Side-chain swaps in a nanobody against a hemerythrin-like protein

The target was a hemerythrin-like domain-containing protein from Agaricomycetes.

Target sequence: MSTLTDKIKEDHQEMYEYYDNYAKAKGNVDEQARWSRQLTWEVARHAVGEEIVVYPLMEKYMGDLGLKLANEDREQHQDVKQWLYELESIKPGTAEHEMQLKKIMDHLHDHNDSEEVNDLPRLEPHLGTQGSKDAAASFSRTKKFVPTRAHPSAPNKPPYETLAGFLALPVDRLKDLFSAFPTEEMKAKATSS

Starting nanobody, numbered sequentially along the chain: QVQLQESGGGLVQAGDSLRLSCAASGRNFTILIAGWFRQAPGKEREFVAASFWLTFYADSVKGRFTISRNNAKNTVYLQMNSLKPEDTAVYYCVALVVLYSDNPFDISFSVYWGQGTQVTVSS

A model of the two together, with the target as the first chain:
Amino acid sequence: MSTLTDKIKEDHQEMYEYYDNYAKAKGNVDEQARWSRQLTWEVARHAVGEEIVVYPLMEKYMGDLGLKLANEDREQHQDVKQWLYELESIKPGTAEHEMQLKKIMDHLHDHNDSEEVNDLPRLEPHLGTQGSKDAAASFSRTKKFVPTRAHPSAPNKPPYETLAGFLALPVDRLKDLFSAFPTEEMKAKATSS
Amino acid sequence: QVQLQESGGGLVQAGDSLRLSCAASGRNFTILIAGWFRQAPGKEREFVAASFWLTFYADSVKGRFTISRNNAKNTVYLQMNSLKPEDTAVYYCVALVVLYSDNPFDISFSVYWGQGTQVTVSS
């Protein structure tokens, strides 16, 4: 069973891999767009999991320091949220798109490093071994409610069925709202380089 | 227990704007996903907009409606601009909520619906 820190670090590395795939896809607008969307959804899933599970634990167990760190992390998340919102109006394949995504990723690197060096090492002793594994499970369960999975028969379509299930949405209408994600072939090619 | 209460509905003319609010109340909760649905007379309830970390809209309202949240106030908003007669409906707030207990590792999830607020757009 993975610790909370192990799960968080895994997610952070996954973000960096998606960004690297985006950078490697320069010259292929479709692939860059798909990697940008995958990265955006992983950032959103990760951030929600932290805001729902991790930051409340910091507040509960680390007193005033925990509250301070959690609020700083939430503010840094709001910066990323704003920049990702702006990115949706920028055309993939342009220098502007690349610059905006680089700004986002530079900020995320600093944010993620601070969590790994400052926040999590201070939280883990309060959780203990079993508490950390339980928190990791809660983190994973929370992320299940964020749409991340393409439909099996349409792997480049958004994972709207999970959102529809929670909000009782008509699935057909959600299909028109989401962009395509990287295909399994694209993901396999990326891991072989 | 969480309760959702909509407000801000009413009668307006085509082209007008209206802002709906949905206040969530309860103890030891946070909103994971919030959304708006609407139901016109004789029709099925339909999706309008949703917010979790990012936002999503039905095509019929995209560019005219904006969903937003104030997490400190546990309030979800729907700013409706350039209203049309076909926007006439009862608007329902919905939220997928995370419920915390005294045990910090005991997290549960529940869906709550508001009672609805009428929006009527006359031509």

No measurements enter this account; every structure and every effect on binding was predicted.

1. The predicted outcome of W53L/F105W was a loss of binding relative to the parent sequence, here the starting nanobody. Binder W53, in CDR2, had lain among target V43, A44, A47, V48, H77, V80 and K81 and hydrogen-bonded to E51, while binder F105, in CDR3, had rested on target L57, L127, G131, D134 and A135. The candidate could not be placed reliably. Leucine may have underfilled the first site, or tryptophan crowded the second.

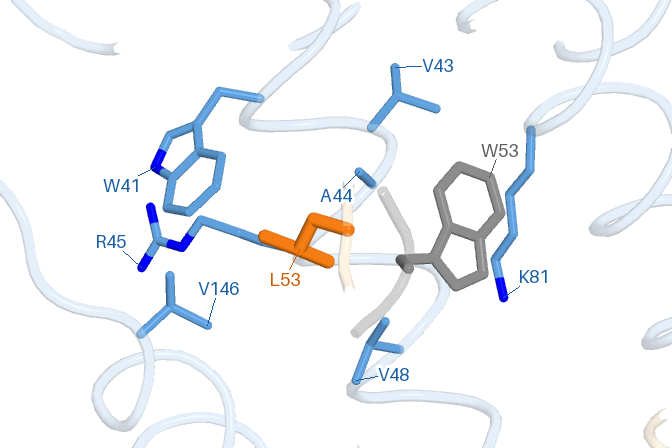
W53L near target A44, V48 and K81, with the old side chain gray, the new one orange and target residues blue. In every panel, a dashed line is a polar contact in that particular model; the description keeps to bonds found in a majority of the models.

2. With I33T/W53E, the binder was predicted to bind far less readily, and no dependable pose emerged. Binder I33 had touched target L167, so both swaps made a hydrophobic contact residue more polar. Glutamate probably suited position 53 poorly, since it would bring a charge into a largely nonpolar pocket beside the target's acidic E51.

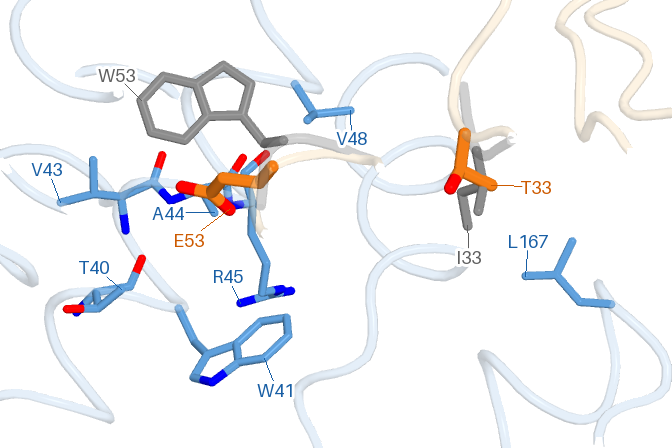
W53E and I33T, laid onto the parent pose, with target A44, V48 and L167.

3. Here L96M/Y100Q kept predicted binding about steady. In a shifted pose, binder residue 96 moved from target F145 to L163, and binder W53 reached target L84. Q100 lacked the hydrogen bond that Y100 had made to the backbone of target I52, which suggested that this bond was dispensable or its loss offset. The parent sequence was retained.

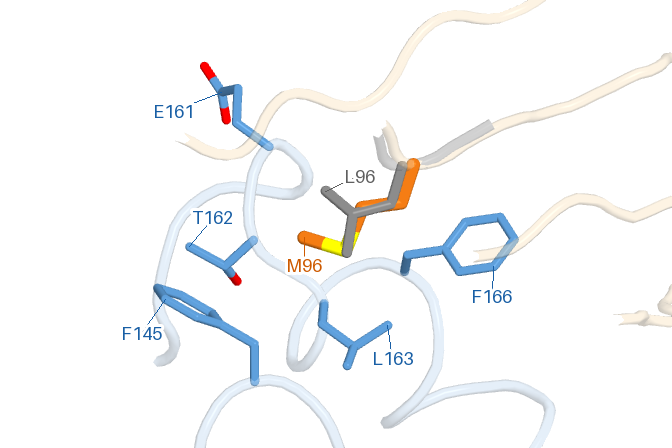
L96M with target F145, L163 and F166.

4. The outcome of F52W/W53E/F109T for modelled engagement of the target was a large loss. Binder F52 had contacted target W41, A44 and V146, and binder F109 had covered target T142 and F145. The candidate, which had no trustworthy pose, altered both rings and put a charge in place of W53, so the damage could not be apportioned.

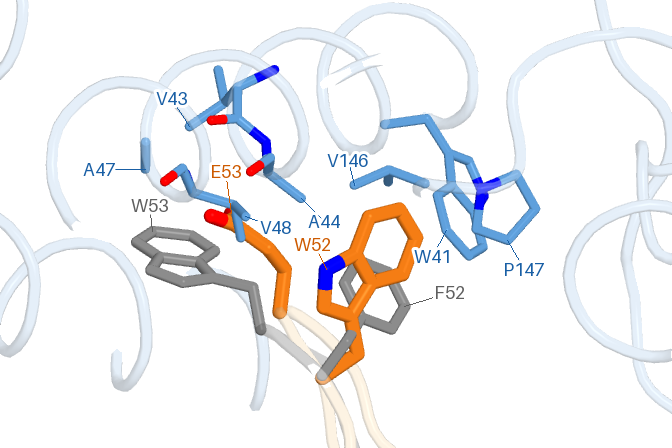
W53E and F52W, laid onto the parent pose, with target W41, A44, V48 and V146.

5. In this binder, W53F/F56I/L96I sharply reduced predicted binding and left the pose uncertain. Binder F56 had lain against target W41 and L163, and binder L96 against target F145. All the new side chains were hydrophobic, so size and shape presumably mattered too. Phenylalanine at 53, for instance, was smaller than tryptophan and lacked a ring NH to donate to target E51.

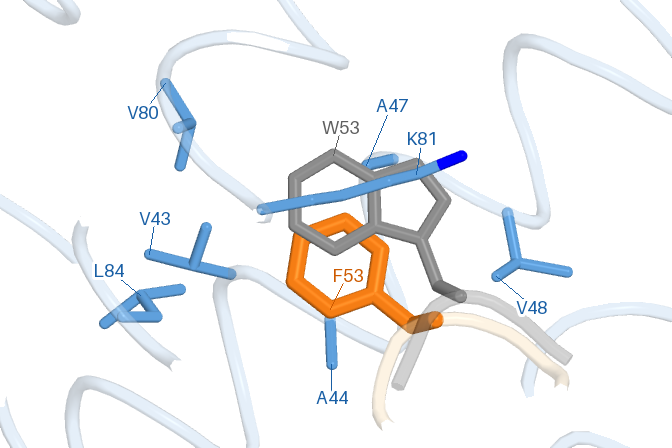
W53F with target A44, V48, V80, K81 and L84.

6. Modelling suggested that, upon V94F/S108D, the binder gained affinity for the target. Neither original residue had made a steady contact, nor did F94. D108, however, formed a salt bridge with target R141, and in the shifted pose the backbone of binder I107 hydrogen-bonded to the same arginine. The charge pairing was the likelier explanation, although it was not tested alone. This candidate became the parent sequence.

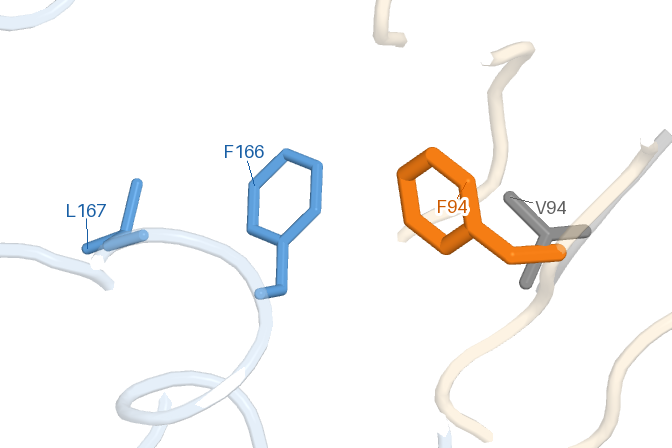
V94F with target F166 and L167.

7. The predicted outcome of L96I/V111T was no real change in binding. Isoleucine kept the contact of binder position 96 with target F145, and T111, like the valine, made no lasting contact. The pose moved, parting binder L32 from target V48 and binder P104 from target L57. This tolerance of L96I pointed to W53F or F56I as the more probable problem in candidate 5. Neither swap was kept.

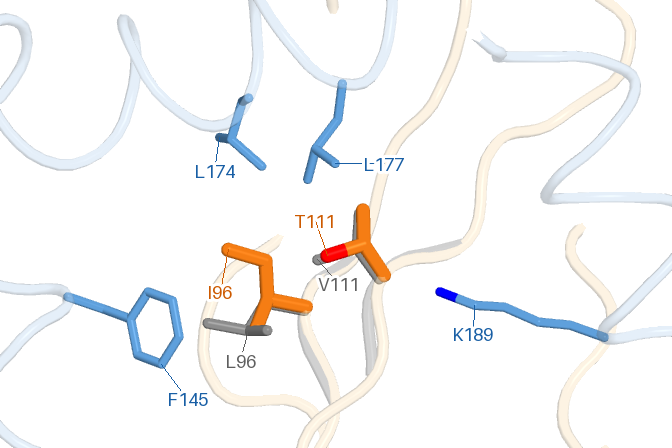
L96I and V111T, with the old binder laid onto the new pose, near target F145, L174 and L177.

8. Carrying L32E/Y100W/P104Q, the binder was expected to bind much less readily, and its placement was unresolved. Binder L32 had contacted target V48, Y100 had bonded to the backbone of target I52, and P104 had sat against target L57 and K60. A carboxylate on a hydrophobic patch, a bulkier ring and the loss of a loop-stiffening proline could each have contributed.

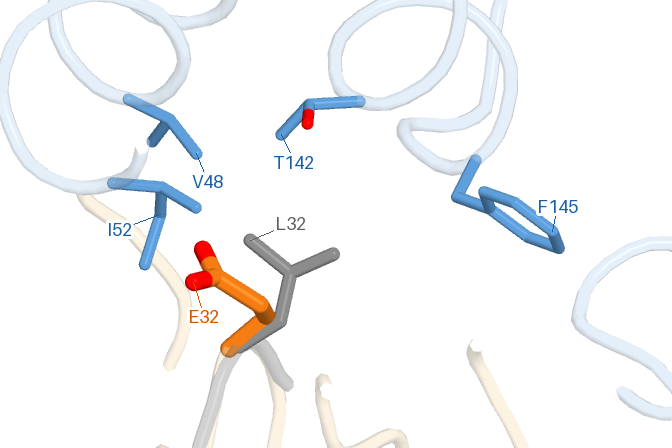
L32E, laid onto the parent pose, with target V48, I52 and F145.

9. Here W53E/D59Y/V111W greatly lowered predicted binding, with no credible pose. Binder D59 and V111 had made no steady contact with the target, whereas W53 had filled its pocket and bonded to target E51. Losing the tryptophan was therefore the simplest explanation, consistent with the earlier W53E candidates, though the added aromatics might also have interfered.

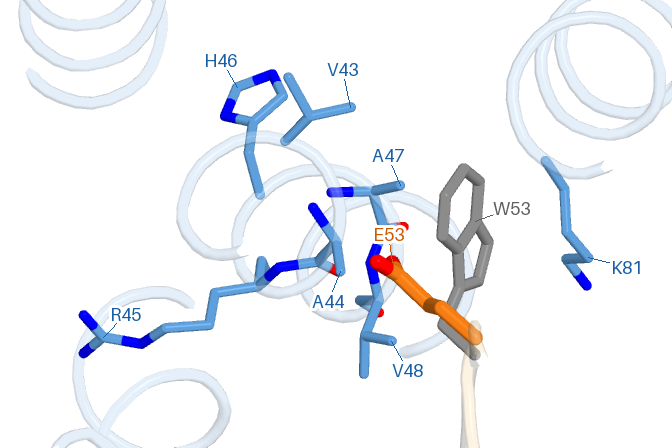
W53E, laid onto the parent pose, with target A44, A47, V48 and K81.

10. For I33V/F105M, computed engagement of the target was essentially unchanged. Binder I33 had only grazed target F145 and L163, and valine made no steady contact. Despite a shift in pose, M105 occupied the same patch as phenylalanine, on target L57, L127, G131, D134 and A135, and its backbone hydrogen-bonded to target S138. A flexible hydrophobic chain apparently served as well as a ring there. The parent sequence stood.

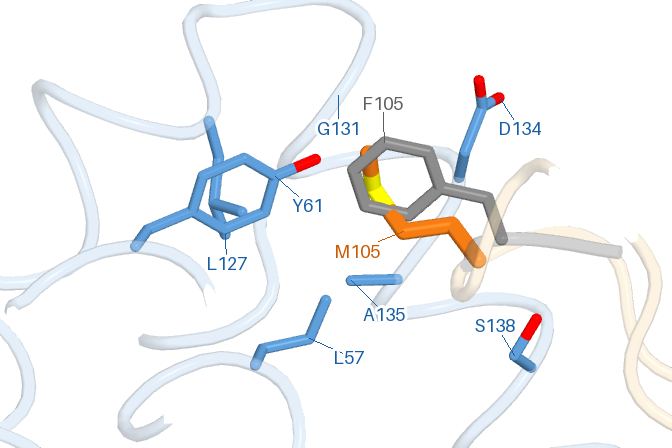
F105M with target L57, L127, G131, D134 and S138.

11. In this binder, T55R/F109H boosted predicted binding. R55 reached target Y85, where threonine had made no steady contact. Binder F109 had lain on target R141, T142 and F145; histidine exchanged F145 for P147 and T148, hydrogen-bonded to T142, and bonded through its backbone to T148. As the pose shifted, binder I33 and F52 settled on target F145, while binder D108 bonded to target T148 and paired with R149. A polar residue at 109 plausibly suited this target loop, but R55 may have shared the credit. Both swaps entered the parent sequence.

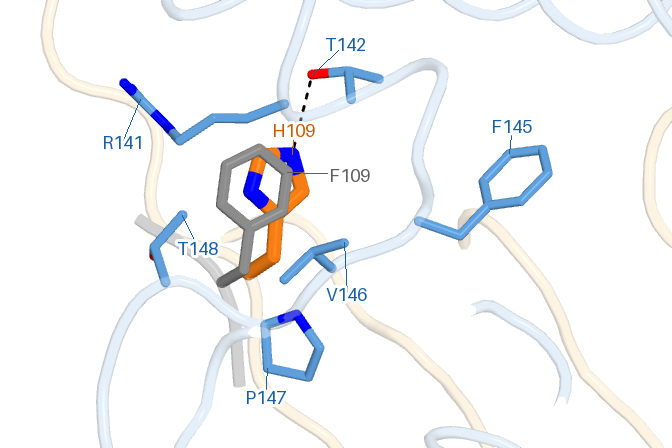
F109H with target R141, T142, F145, P147 and T148.

12. Upon L54Y/D108E, modelling indicated that the binder lost affinity. Y54 stayed on target T40 and W41 and bonded to the W41 backbone, but gave up the leucine's contact with A44. E108 kept the salt bridge to target R149 without the aspartate's hydrogen bond to T148. Binder W53 also lost its bond to target E51. The larger side chains may have disturbed the close fit at either site.

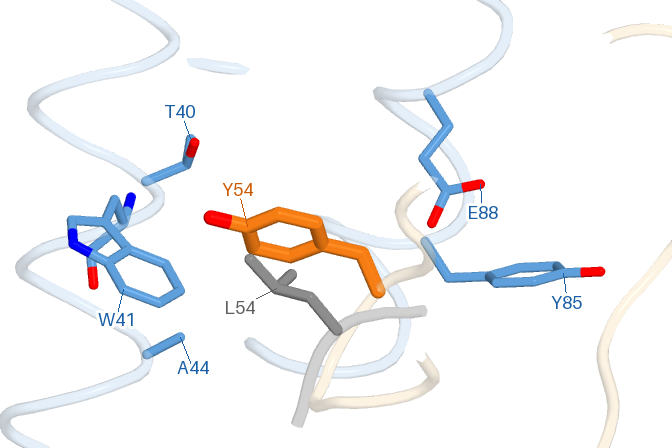
L54Y with target T40, W41, A44 and Y85.

13. The predicted outcome of I107G/D108P was a severe loss of binding, without a reliable pose. Binder I107 had contacted target V53, and D108 had engaged target T148 and R149. Glycine removed the hydrophobic side chain and proline the charge. Together they may also have reshaped CDR3, since glycine loosens a backbone and proline restricts it.

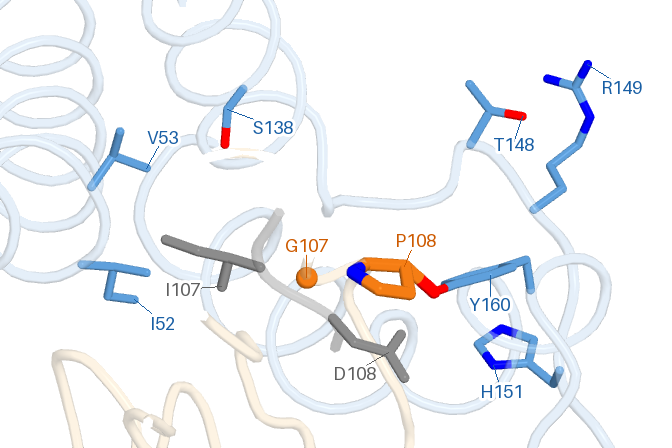
D108P and I107G with target V53, T148 and R149.

14. With T30I/P104N/H109Q, the binder was predicted to bind less readily. I30 made firmer contact with target I52 than threonine had, but N104 only brushed target K60, on which the proline had rested, and S138. Q109 bonded to the backbone of target R141 and F145, abandoning the histidine's bonds to T142 and T148. Losing either the proline or the attachment to T148 could have outweighed the new contacts.

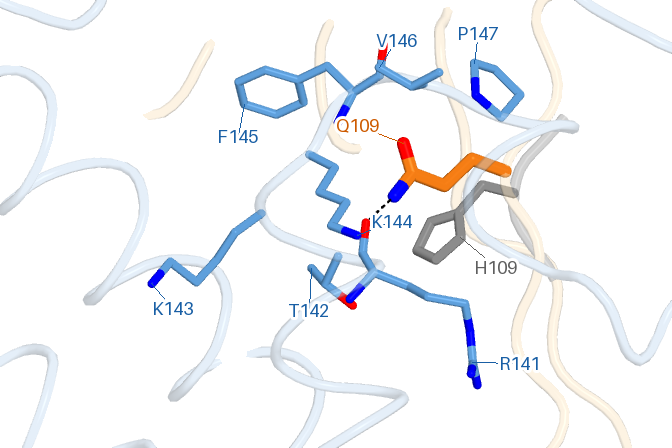
H109Q with target R141, T142 and F145.

15. Here R55N/D108S/H109F lowered predicted binding. N55 no longer reached target Y85, S108 could not sustain the salt bridge to target R149, and F109 lay on target R141 and T142 without the histidine's hydrogen bonds. In the shifted pose, the backbone of binder I107 bonded to target R141 again, apparently too little to compensate. Because the candidate undid much of what candidates 6 and 11 had introduced, it supported those swaps as a group.

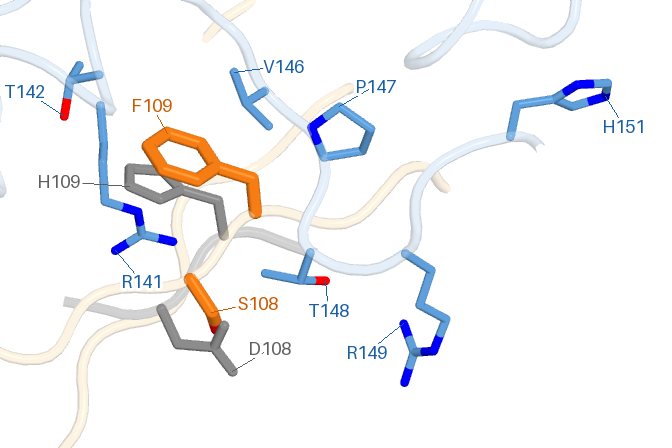
H109F and D108S with target R141, T142, T148 and R149.

16. The outcome of R55N/Y100G for predicted engagement was a large loss, with no well-defined pose. Binder R55 had touched target Y85, while Y100 had been only marginally in contact with target I52, so contacts explained little. Since a pose had survived R55N in candidate 15 and Y100Q in candidate 3, glycine may have made CDR3 too flexible.

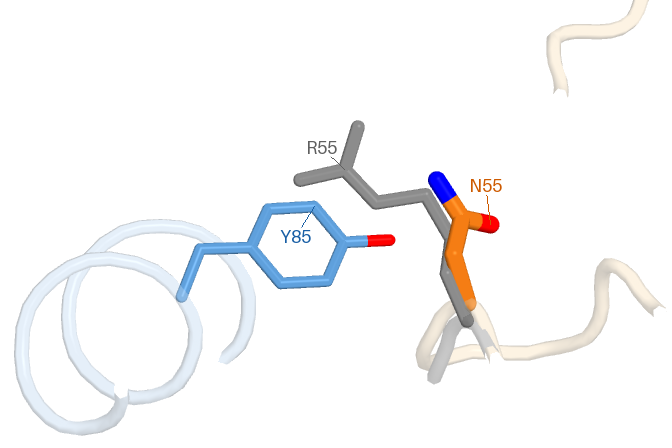
R55N, laid onto the parent pose, with target Y85.

17. In this binder, F52Y/W53M/L54V strongly reduced computed binding and gave no convincing pose. Binder F52 had been enclosed by target W41, A44, R45, V48 and F145, W53 had filled the adjoining pocket, and L54 had covered target T40, W41 and A44. An added hydroxyl, a lost indole and a shortened side chain probably spoiled the joint fit of this CDR2 segment.

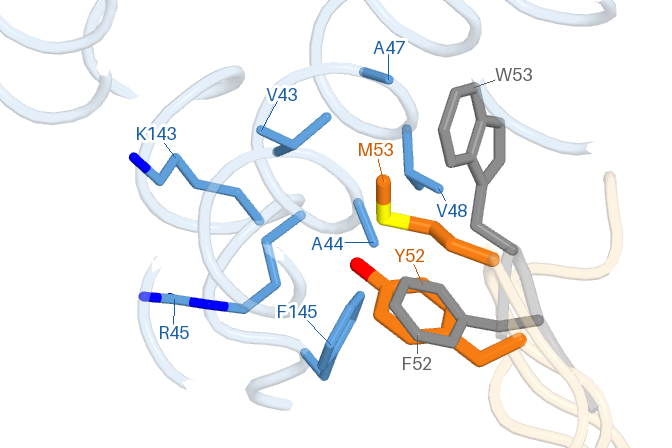
W53M and F52Y, laid onto the parent pose, with target A44, R45, V48 and F145.

18. Modelling suggested that, upon F94V/H109Q/V111E, the binder gained affinity. Binder V111 had contacted target P147 and F166; glutamate instead lay against T162 and L163 and hydrogen-bonded to the backbone of L163 and A164. These residues began a helix, where free NH groups generally welcome a carboxylate. Q109 lost the histidine's bond to target T142 but, unlike in candidate 14, paired backbone to backbone with T148 and R149. Binder F94 had by then come to rest on target F166 and L167, and the restored valine touched L163, as did binder I33 in the new pose. No swap was isolated, and the candidate became the parent sequence.

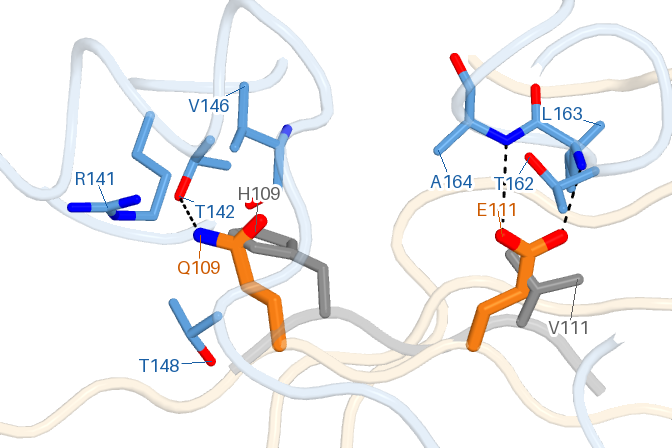
H109Q and V111E with target T148, T162, L163 and A164.

Candidate 18 was the best design overall, differing from the start by T55R/S108D/F109Q/V111E. It was predicted to bind far better than the starting nanobody, although its modelled interface was only moderately confident.

Final sequence: QVQLQESGGGLVQAGDSLRLSCAASGRNFTILIAGWFRQAPGKEREFVAASFWLRFYADSVKGRFTISRNNAKNTVYLQMNSLKPEDTAVYYCVALVVLYSDNPFDIDQSEYWGQGTQVTVSS

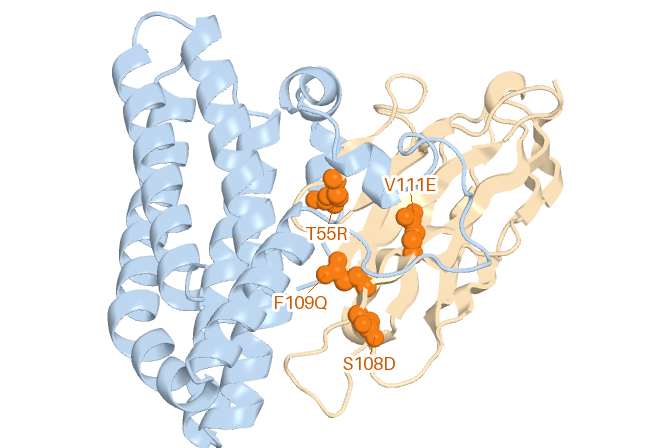
The final complex, with the target pale blue, the binder pale orange and the side chains that differ from the start as orange spheres.

The predictions favored a hydrophobic core centered on binder W53, which filled the pocket formed by target A44, A47, V48, H77, V80, K81 and L84 and hydrogen-bonded to E51. Every candidate that replaced it fared worse, though always with other swaps present. Binder F52, L54 and F56 clustered around target W41, and binder L32, I33 and L96 around target F145. Position 96 tolerated isoleucine or methionine, and position 105, facing target L57 and L127, accepted methionine as well as phenylalanine.

Around this core, the predictions favored well-placed polar residues: aspartate at binder 108 for target R149, histidine or glutamine at 109 with its backbone bonded to target T148, glutamate at 111 for the backbone of target L163 and A164, and arginine at 55 against target Y85. These preferences all came from combined swaps, and Q109 appeared in both a loss and a gain. The predictions weighed against charges on the hydrophobic patches, resizing the residues at binder 52 to 54, lengthening or removing D108, replacing P104, and introducing glycine at 100 or 107.